# Designing a nanobody against a Peptoniphilus TetR family regulator

On this TetR family transcriptional regulator from Peptoniphilus, the nanobody covers an acidic loop and a neighbouring hydrophobic patch formed by helices. CDR1 and CDR2 hold the loop, while CDR3 lies across the helices.

Target sequence: MKDEITESIIECGKNEFLENGFEKASLQEICKKSNITTGAFYRRFKSKTDLFETIVSPSVLSVKNLVSSPNDDVPTFIRKVLNGNQDEDTLLNFFEHRDNIILLLNAAEGTKYAEFFHNVAKSMSDVAYKYLSSMEEAHEISEEELHIFMSSYLQAIFEAVVHAQNKDEYRTYVENLNKFYNWEKILTD

Starting nanobody: QVQLVESGGGLVQPGGSLRLSCAASGFTLGEYAMSWVRQAPGEGFEWVSSILRDGSIRDGDSAKGRFTTSRDDAKNTLYLQMSNLQPEDTGVYYCATYYWVDEFSITFSWGQGTQVTVSS

Computed backbone of the complex, before any changes:
Amino acid sequence: MKDEITESIIECGKNEFLENGFEKASLQEICKKSNITTGAFYRRFKSKTDLFETIVSPSVLSVKNLVSSPNDDVPTFIRKVLNGNQDEDTLLNFFEHRDNIILLLNAAEGTKYAEFFHNVAKSMSDVAYKYLSSMEEAHEISEEELHIFMSSYLQAIFEAVVHAQNKDEYRTYVENLNKFYNWEKILTD
Amino acid sequence: QVQLVESGGGLVQPGGSLRLSCAASGFTLGEYAMSWVRQAPGEGFEWVSSILRDGSIRDGDSAKGRFTTSRDDAKNTLYLQMSNLQPEDTGVYYCATYYWVDEFSITFSWGQGTQVTVSS
Repeated sequence: MKDEITESIIECGKNEFLENGFEKASLQEICKKSNITTGAFYRRFKSKTDLFETIVSPSVLSVKNLVSSPNDDVPTFIRKVLNGNQDEDTLLNFFEHRDNIILLLNAAEGTKYAEFFHNVAKSMSDVAYKYLSSMEEAHEISEEELHIFMSSYLQAIFEAVVHAQNKDEYRTYVENLNKFYNWEKILTD
Repeated sequence: QVQLVESGGGLVQPGGSLRLSCAASGFTLGEYAMSWVRQAPGEGFEWVSSILRDGSIRDGDSAKGRFTTSRDDAKNTLYLQMSNLQPEDTGVYYCATYYWVDEFSITFSWGQGTQVTVSS
């Protein structure tokens, strides 16, 4: 269980990263706002990088589960690719991680998560391409076209997270995005 | 490294039975949904059956009533028991899963497959 000082560092660190991005975030400012010494900081975190990764790790898992859950079998994964995420619980949980998704999207330069969005989109498109290209009825989409469309789709989903005022508005945005991105027709028509 | 090795295929007469195995290494099989897929000569892939993490089974149309998927967690092995086999069941059978290669990348893993041939 984290102590109150650790929780304060996490809260102040998140706010500093949201305001300035990872590279420009000030360790000294985080310590000042947490009312601690740098020594107290280093007893809990190895670095500014360690703090950032600790903050975003739960949300990284949430995004990974949106893309592919360990309980997704072959037809479930392909349906997710064709129709976006139809799992309401995963959608609602994704929105609850909004601040950390903003960090991953906008503030992660200089960390191992700098290319997070691109890597997720590439992974989805690579897997979908392998499966769909082996099907006789699959549409003749190129690997590059699928990657472009997947990247555009994920970017639109992240914008919906940033701009939605609540979960119901977010759900509506995603439903409309799925109508606009007619994946089933593109991939199987 | 993740590896899936299918075995148990062979030549059988119509109406016969086979039990396929898929030995997994490099990951814990029960932590992921596992699927059987097959490919007939000159055709695309067809989903056959899946077992989810909680042990529940999902069957495709071709498997319903004839094939049973099971998992032995102690041996890290997936099974497909096939009965009442017909010539249209001929093909290469693969076990498959999706897993995270690292924090950023998912991949779709297949074994090399095992040949099932049903003919008189």

The target's loop includes P70, N71, D72 and D73, and its patch centres on V74, F77 and V127. Numbering is sequential along each chain and follows no antibody scheme. Residues belong to the binder unless marked as the target's.

Each variant is made from the best design so far, called the parent. All structures, and every verdict on whether binding rises, falls or holds, are computed rather than measured.

## 1. R53A, S105T and I106L

These edits lead to a predicted gain in affinity. In CDR3, L106 keeps the isoleucine's contacts with target S68, F77 and S123 and also reaches target V127. In CDR2, A53 gives up the arginine's packing but retains its backbone hydrogen bond to target N71. Position 105 only grazes target S123 either way. Leucine may fit the patch better, though no edit is tested alone. All three carry forward.

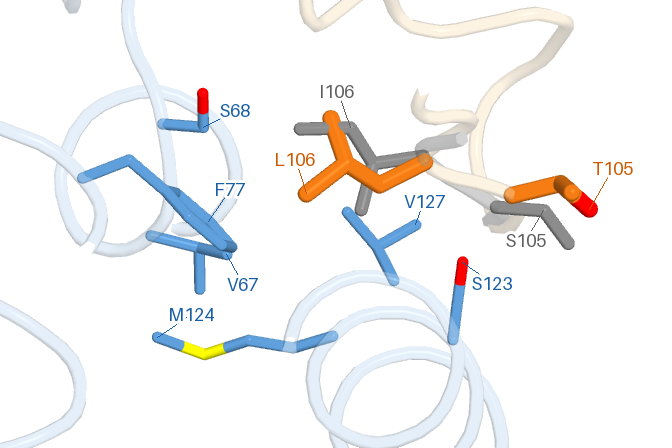
I106L and S105T near target S68, F77, S123 and V127, with old side chains gray, new ones orange and target residues blue. These views use one predicted model apiece and draw its polar contacts as dashes; the text follows the consensus of the predictions, so the two can differ.

## 2. F108I

After F108I, the binder is expected to gain affinity over the parent. This CDR3 residue still lies against target V74, V127, K130 and Y131, and its backbone now hydrogen bonds to target K130. The F104 backbone also gains a bond to target S123. A smaller hydrophobic side chain plausibly lets CDR3 settle closer while covering the same surface. This variant becomes the parent.

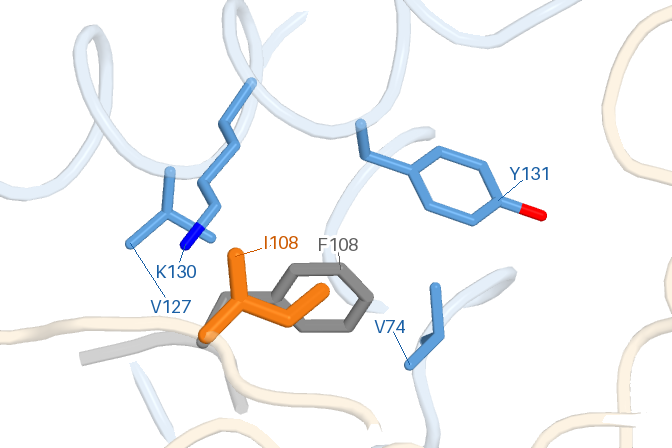
F108I among target V74, V127, K130 and Y131.

## 3. S50T, L52I and R58S

Carrying these CDR2 edits, the nanobody is predicted to be a far weaker binder. In the parent, all three positions converge on target D73: S50 donates a hydrogen bond, L52 rests against it, and R58 forms a salt bridge while also bonding to target T76. The variant cannot be placed reliably, so its contacts are unknown. Disrupting the aspartate's partners is a reasonable guess at the cause. The parent stays.

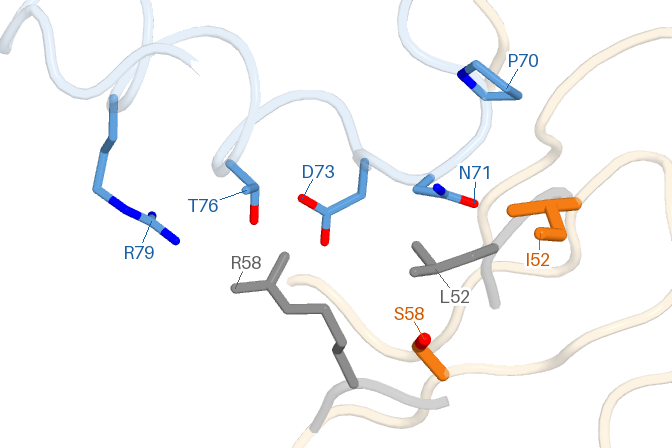
L52I and R58S near target N71, D73 and T76.

## 4. S35G, S50A and I108R

Compared with the parent, these edits produce much looser predicted binding, and they are dropped. No dependable model of the complex emerges, leaving only the old contacts to reason from. S35 in CDR1 makes only glancing contact in the parent. Alanine at 50 lacks the hydroxyl that bonds to target D73, and arginine at 108 would bring a charge toward target V74 and V127. Any of the three could contribute.

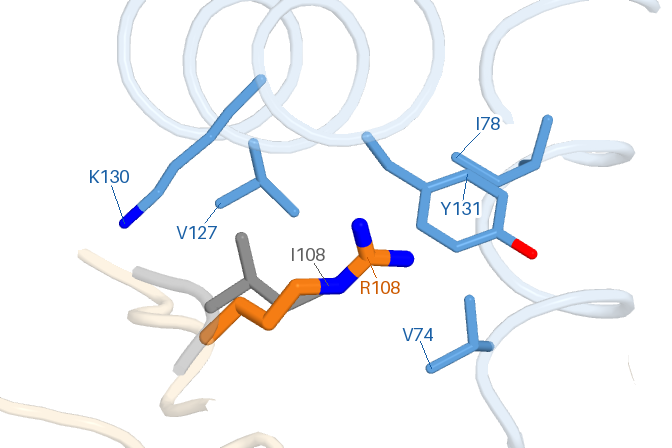
I108R, laid onto the parent's pose, near target V74, V127, K130 and Y131.

## 5. Y98L

Y98L gives a gain in predicted affinity. The CDR3 tyrosine touches target S68, D72, D73, V74 and F77 and hydrogen bonds to the target D72 backbone. Leucine keeps only the hydrophobic pair, target V74 and F77. Nearby, S35 now meets target V74 and bonds to its backbone, while framework E43 gains a backbone bond to target E136.

A residue with fewer contacts can still fit better, perhaps here because the ring crowds the target's loop. L98 joins the parent.

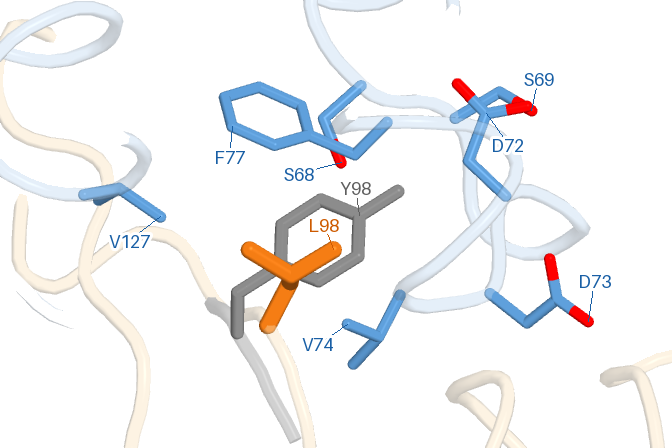
Y98L with target S68, D72, D73, V74 and F77.

## 6. Y32V, R58S and L106A

After these edits, the binder shows a large computed loss in affinity, so the parent stands. Serine at 58 loses both the salt bridge to target D73 and the hydrogen bond to target T76. Alanine at 106 is too short to reproduce leucine's packing against target S68, F77 and V127. Position 32 in CDR1 only skims target P70 before and after, which makes the other two edits the likelier causes.

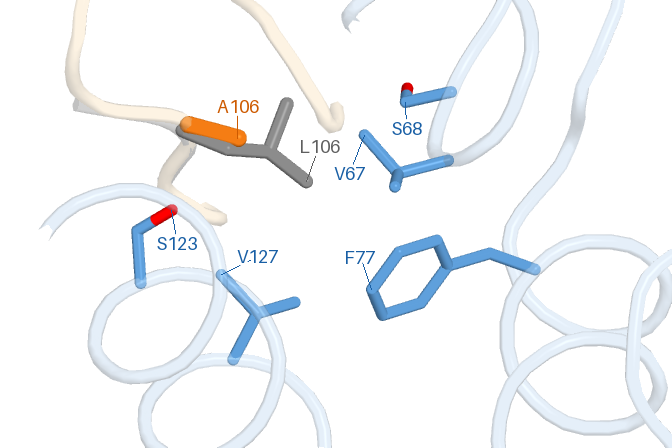
L106A near target S68, F77, S123 and V127.

## 7. Y32G

Carrying Y32G, the nanobody is predicted to bind about as well as the parent, which is retained. Neither tyrosine nor glycine makes more than marginal contact with target P70, so the ring appears dispensable. The hydrogen bonds from S35, E43 and F104 also disappear, suggesting that those bonds contribute little.

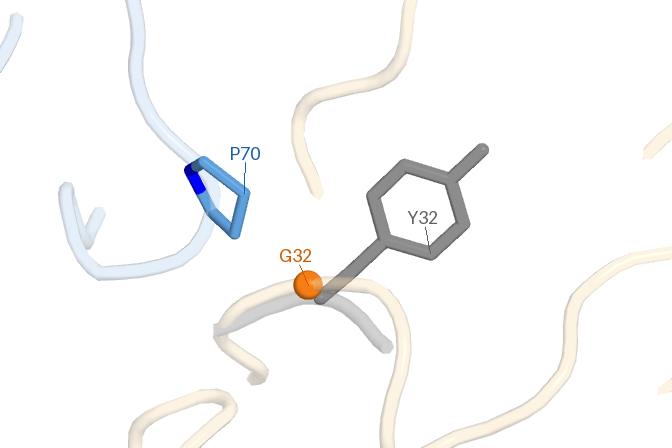
Y32G beside target P70.

## 8. A53T, L98H and F104Y

This combination produces looser modelled binding than the parent and is not kept. Every new side chain finds a hydrogen bond: T53 to target N71, H98 to target S68 and nearby backbone, and Y104 in CDR3 to the target K112 backbone. However, position 98 loses target V74, position 104 trades target Y113 for target N119, and D54 loses its bonds to target N71. Polar groups must shed water to bind, so the new bonds may not repay what is lost.

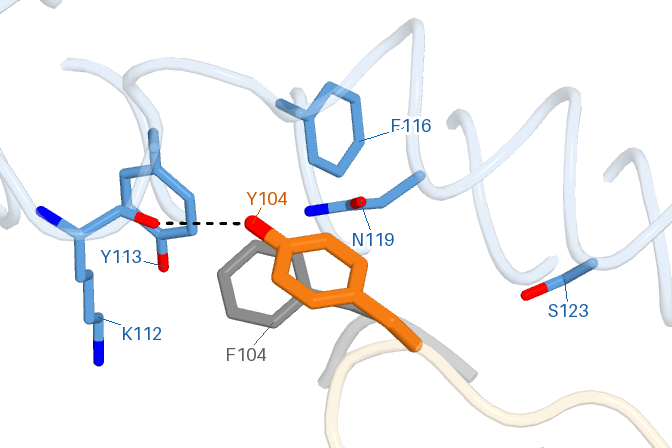
F104Y with target K112, Y113, F116 and N119.

## 9. D54N

D54N leaves predicted affinity level with the parent. The CDR2 asparagine keeps the packing and backbone hydrogen bond with target N71, but loses the aspartate's side-chain bond. A53 meanwhile gains a backbone bond to target P70. Neither the charge nor the lost bond seems essential, and the parent keeps D54.

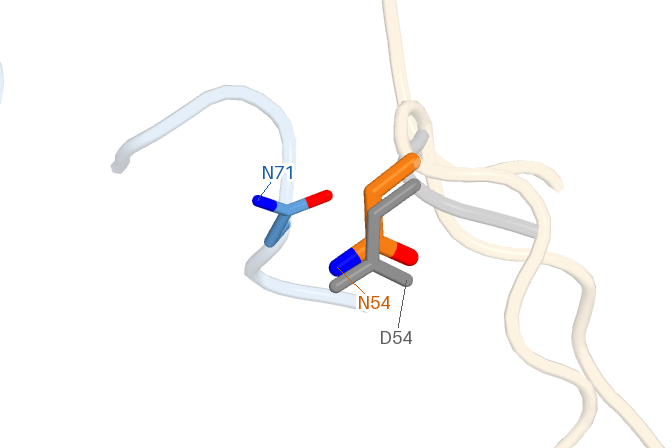
D54N beside target N71.

## 10. S50N

After S50N, the binder is expected to lose a great deal of affinity. Asparagine still touches target D73 but does not make serine's hydrogen bond, and S35 comes away from target V74. An amide can donate hydrogen bonds, so the trouble is probably geometric, with the larger group unable to line up where a short hydroxyl fits. S50 stays.

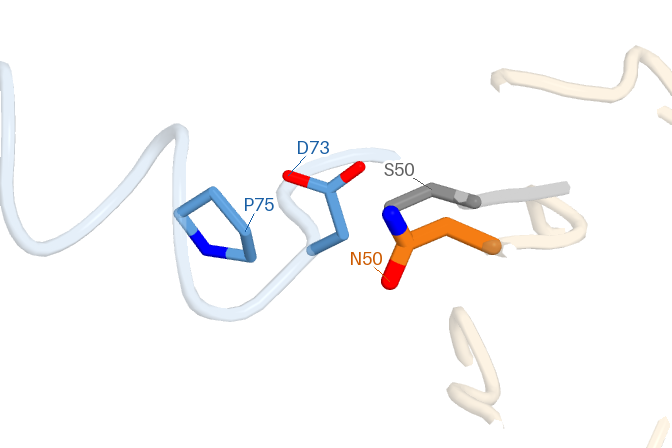
S50N near target D73 and P75.

## 11. S50Q

With S50Q, the nanobody is predicted to be far weaker than the parent. Glutamine also touches target D73 without bonding to it, and S35 again loses its hold on target V74. Extra reach and flexibility do not help, which supports the idea of a tight site suited to serine. The edit is discarded.

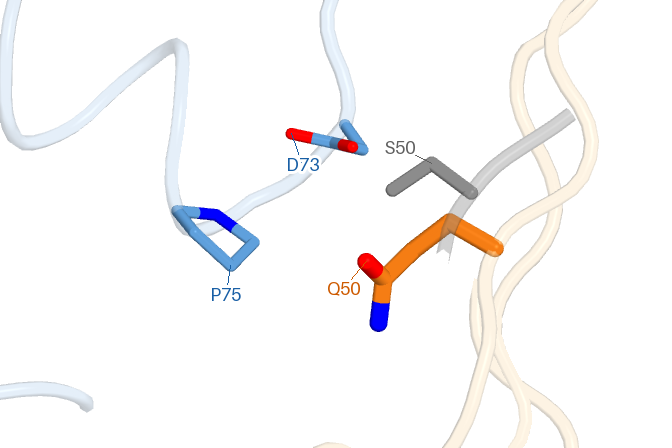
S50Q near target D73 and P75.

## 12. L52I

L52I produces computed binding roughly equivalent to the parent's and is not adopted. Isoleucine stays against target N71 but leaves target D73, and A53 and D54 lose hydrogen bonds to target N71. This tolerance points toward S50T or R58S as the problem in variant 3, although that variant has a different parent.

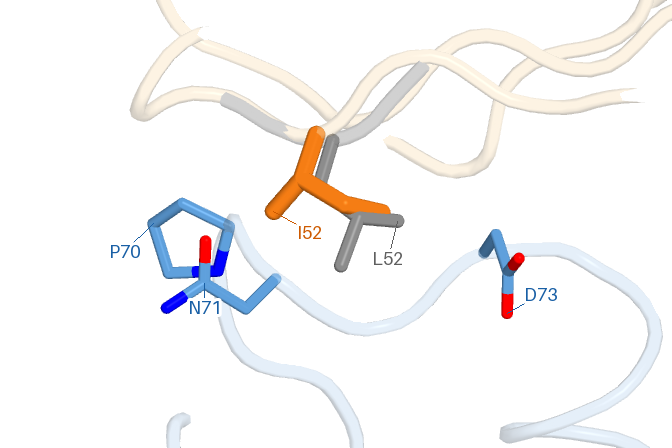
L52I with target P70, N71 and D73.

## 13. A33R

A33R brings a large drop in predicted affinity. The CDR1 alanine sits against target N71 and D73, with a backbone-to-backbone hydrogen bond to target P70. Arginine makes new bonds to target S68, S69 and D72, but the bond to target P70 goes, as does the one from S50 to target D73. A positive charge looks attractive beside an acidic loop, yet its bulk probably pushes the loop out of position. A33 stays.

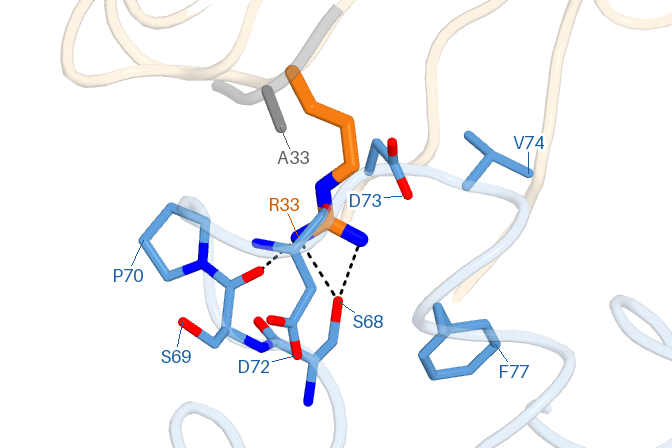
A33R among target S68, S69, P70, D72 and D73.

## 14. R58I, L98P and F104Y

After these edits, modelled affinity falls far below the parent's, and none is kept. I58 cannot replace arginine's bonds to target D73 and T76. P98 retains target F77 but loses target V74, and proline may also distort the base of CDR3. Y104 again bonds to the target K112 backbone and leaves target Y113. The causes cannot be separated, though every variant so far lacking R58 fares much worse.

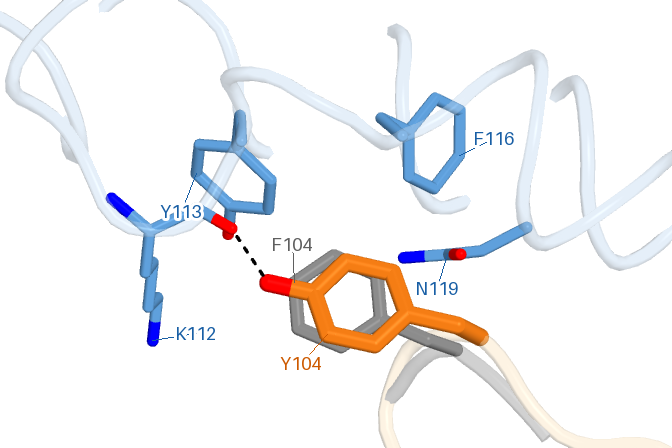
F104Y beside target K112, Y113, F116 and N119.

## 15. W100S

Carrying W100S, the nanobody is predicted to bind far more weakly. The parent's CDR3 tryptophan lies against target K64 and V67 and hydrogen bonds to the target S68 backbone. No trustworthy placement is found for the variant. Serine is presumably too small to replace either the broad ring surface or the reach of the indole NH, so W100 remains.

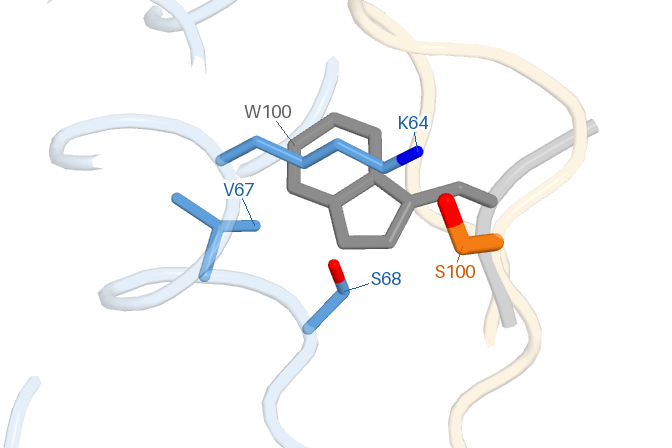
W100S near target K64, V67 and S68.

## 16. Y32V

Y32V yields about the same predicted binding as the parent, which is unchanged. Valine, like tyrosine, only brushes target P70. Since this edit is harmless alone, the loss in variant 6 most likely comes from R58S, L106A or both.

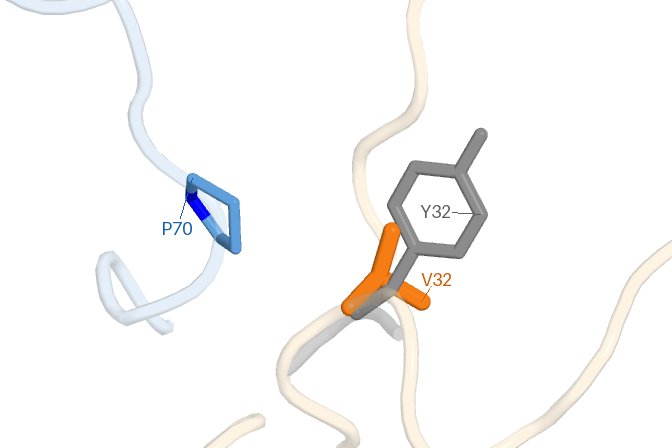
Y32V beside target P70.

## 17. F104G

F104G comes out near parity in predicted affinity. Removing the ring removes its contacts with target K112, Y113 and F116, and E103 loses its hydrogen bond to target Y113. Glycine keeps the backbone bond to target S123 and adds one to the target V120 backbone. Either the ring contributes little or the new backbone contact compensates. The parent keeps F104.

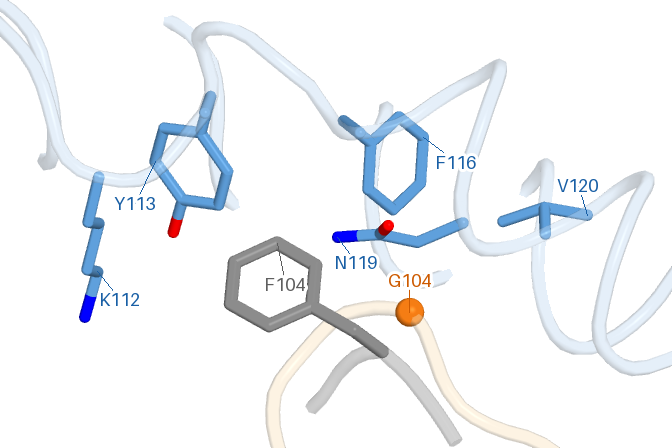
F104G with target K112, Y113, F116 and V120.

## 18. I108Y

After I108Y, the binder is expected to lose affinity relative to the parent. Tyrosine touches target V74, V127 and Y131 but gives up both the packing and the backbone hydrogen bond with target K130. Phenylalanine also lacks that bond, so an aromatic ring here may hold the backbone away from the target helix. I108 stays.

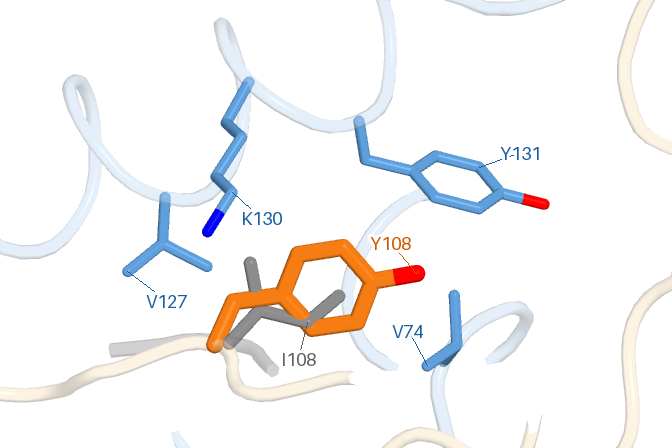
I108Y among target V74, V127, K130 and Y131.

## The best design and what this target wants

The best design is variant 5, which carries R53A, Y98L, S105T, I106L and F108I. It is predicted to bind far better than the starting nanobody, and its interface is modelled with confidence.

Final sequence: QVQLVESGGGLVQPGGSLRLSCAASGFTLGEYAMSWVRQAPGEGFEWVSSILADGSIRDGDSAKGRFTTSRDDAKNTLYLQMSNLQPEDTGVYYCATLYWVDEFTLTISWGQGTQVTVSS

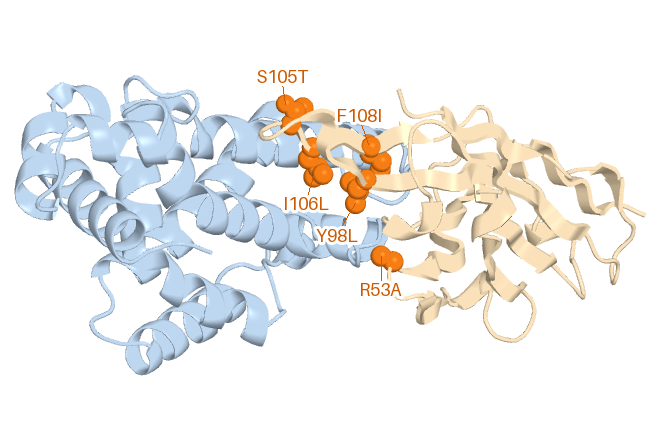
The whole final complex, with the target pale blue, the binder pale orange and side chains that differ from the start as orange spheres.

Over the target's hydrophobic patch, the predictions favor medium-sized aliphatic side chains: L98, L106 and I108. Single edits support leucine over tyrosine at 98, and isoleucine over phenylalanine or tyrosine at 108. The case for L106 rests on combined edits. Beside target K64 and V67, the predictions instead favor keeping the large W100.

At the target's acidic loop, they favor a small A33, a short hydrogen bond donor in S50, and probably the positive charge of R58, although that residue is never changed alone. All three meet target D73. Positions 32, 52, 54 and 104 tolerate the single edits tried, with no predicted gain.

The changes to avoid, on these predictions, are bulk at 33 or 50, aromatic rings at 98 or 108, and a small residue at 100. New hydrogen bonds seem a poor trade when they disturb the hold on target D73 or the close hydrophobic fit around target V74, F77 and V127.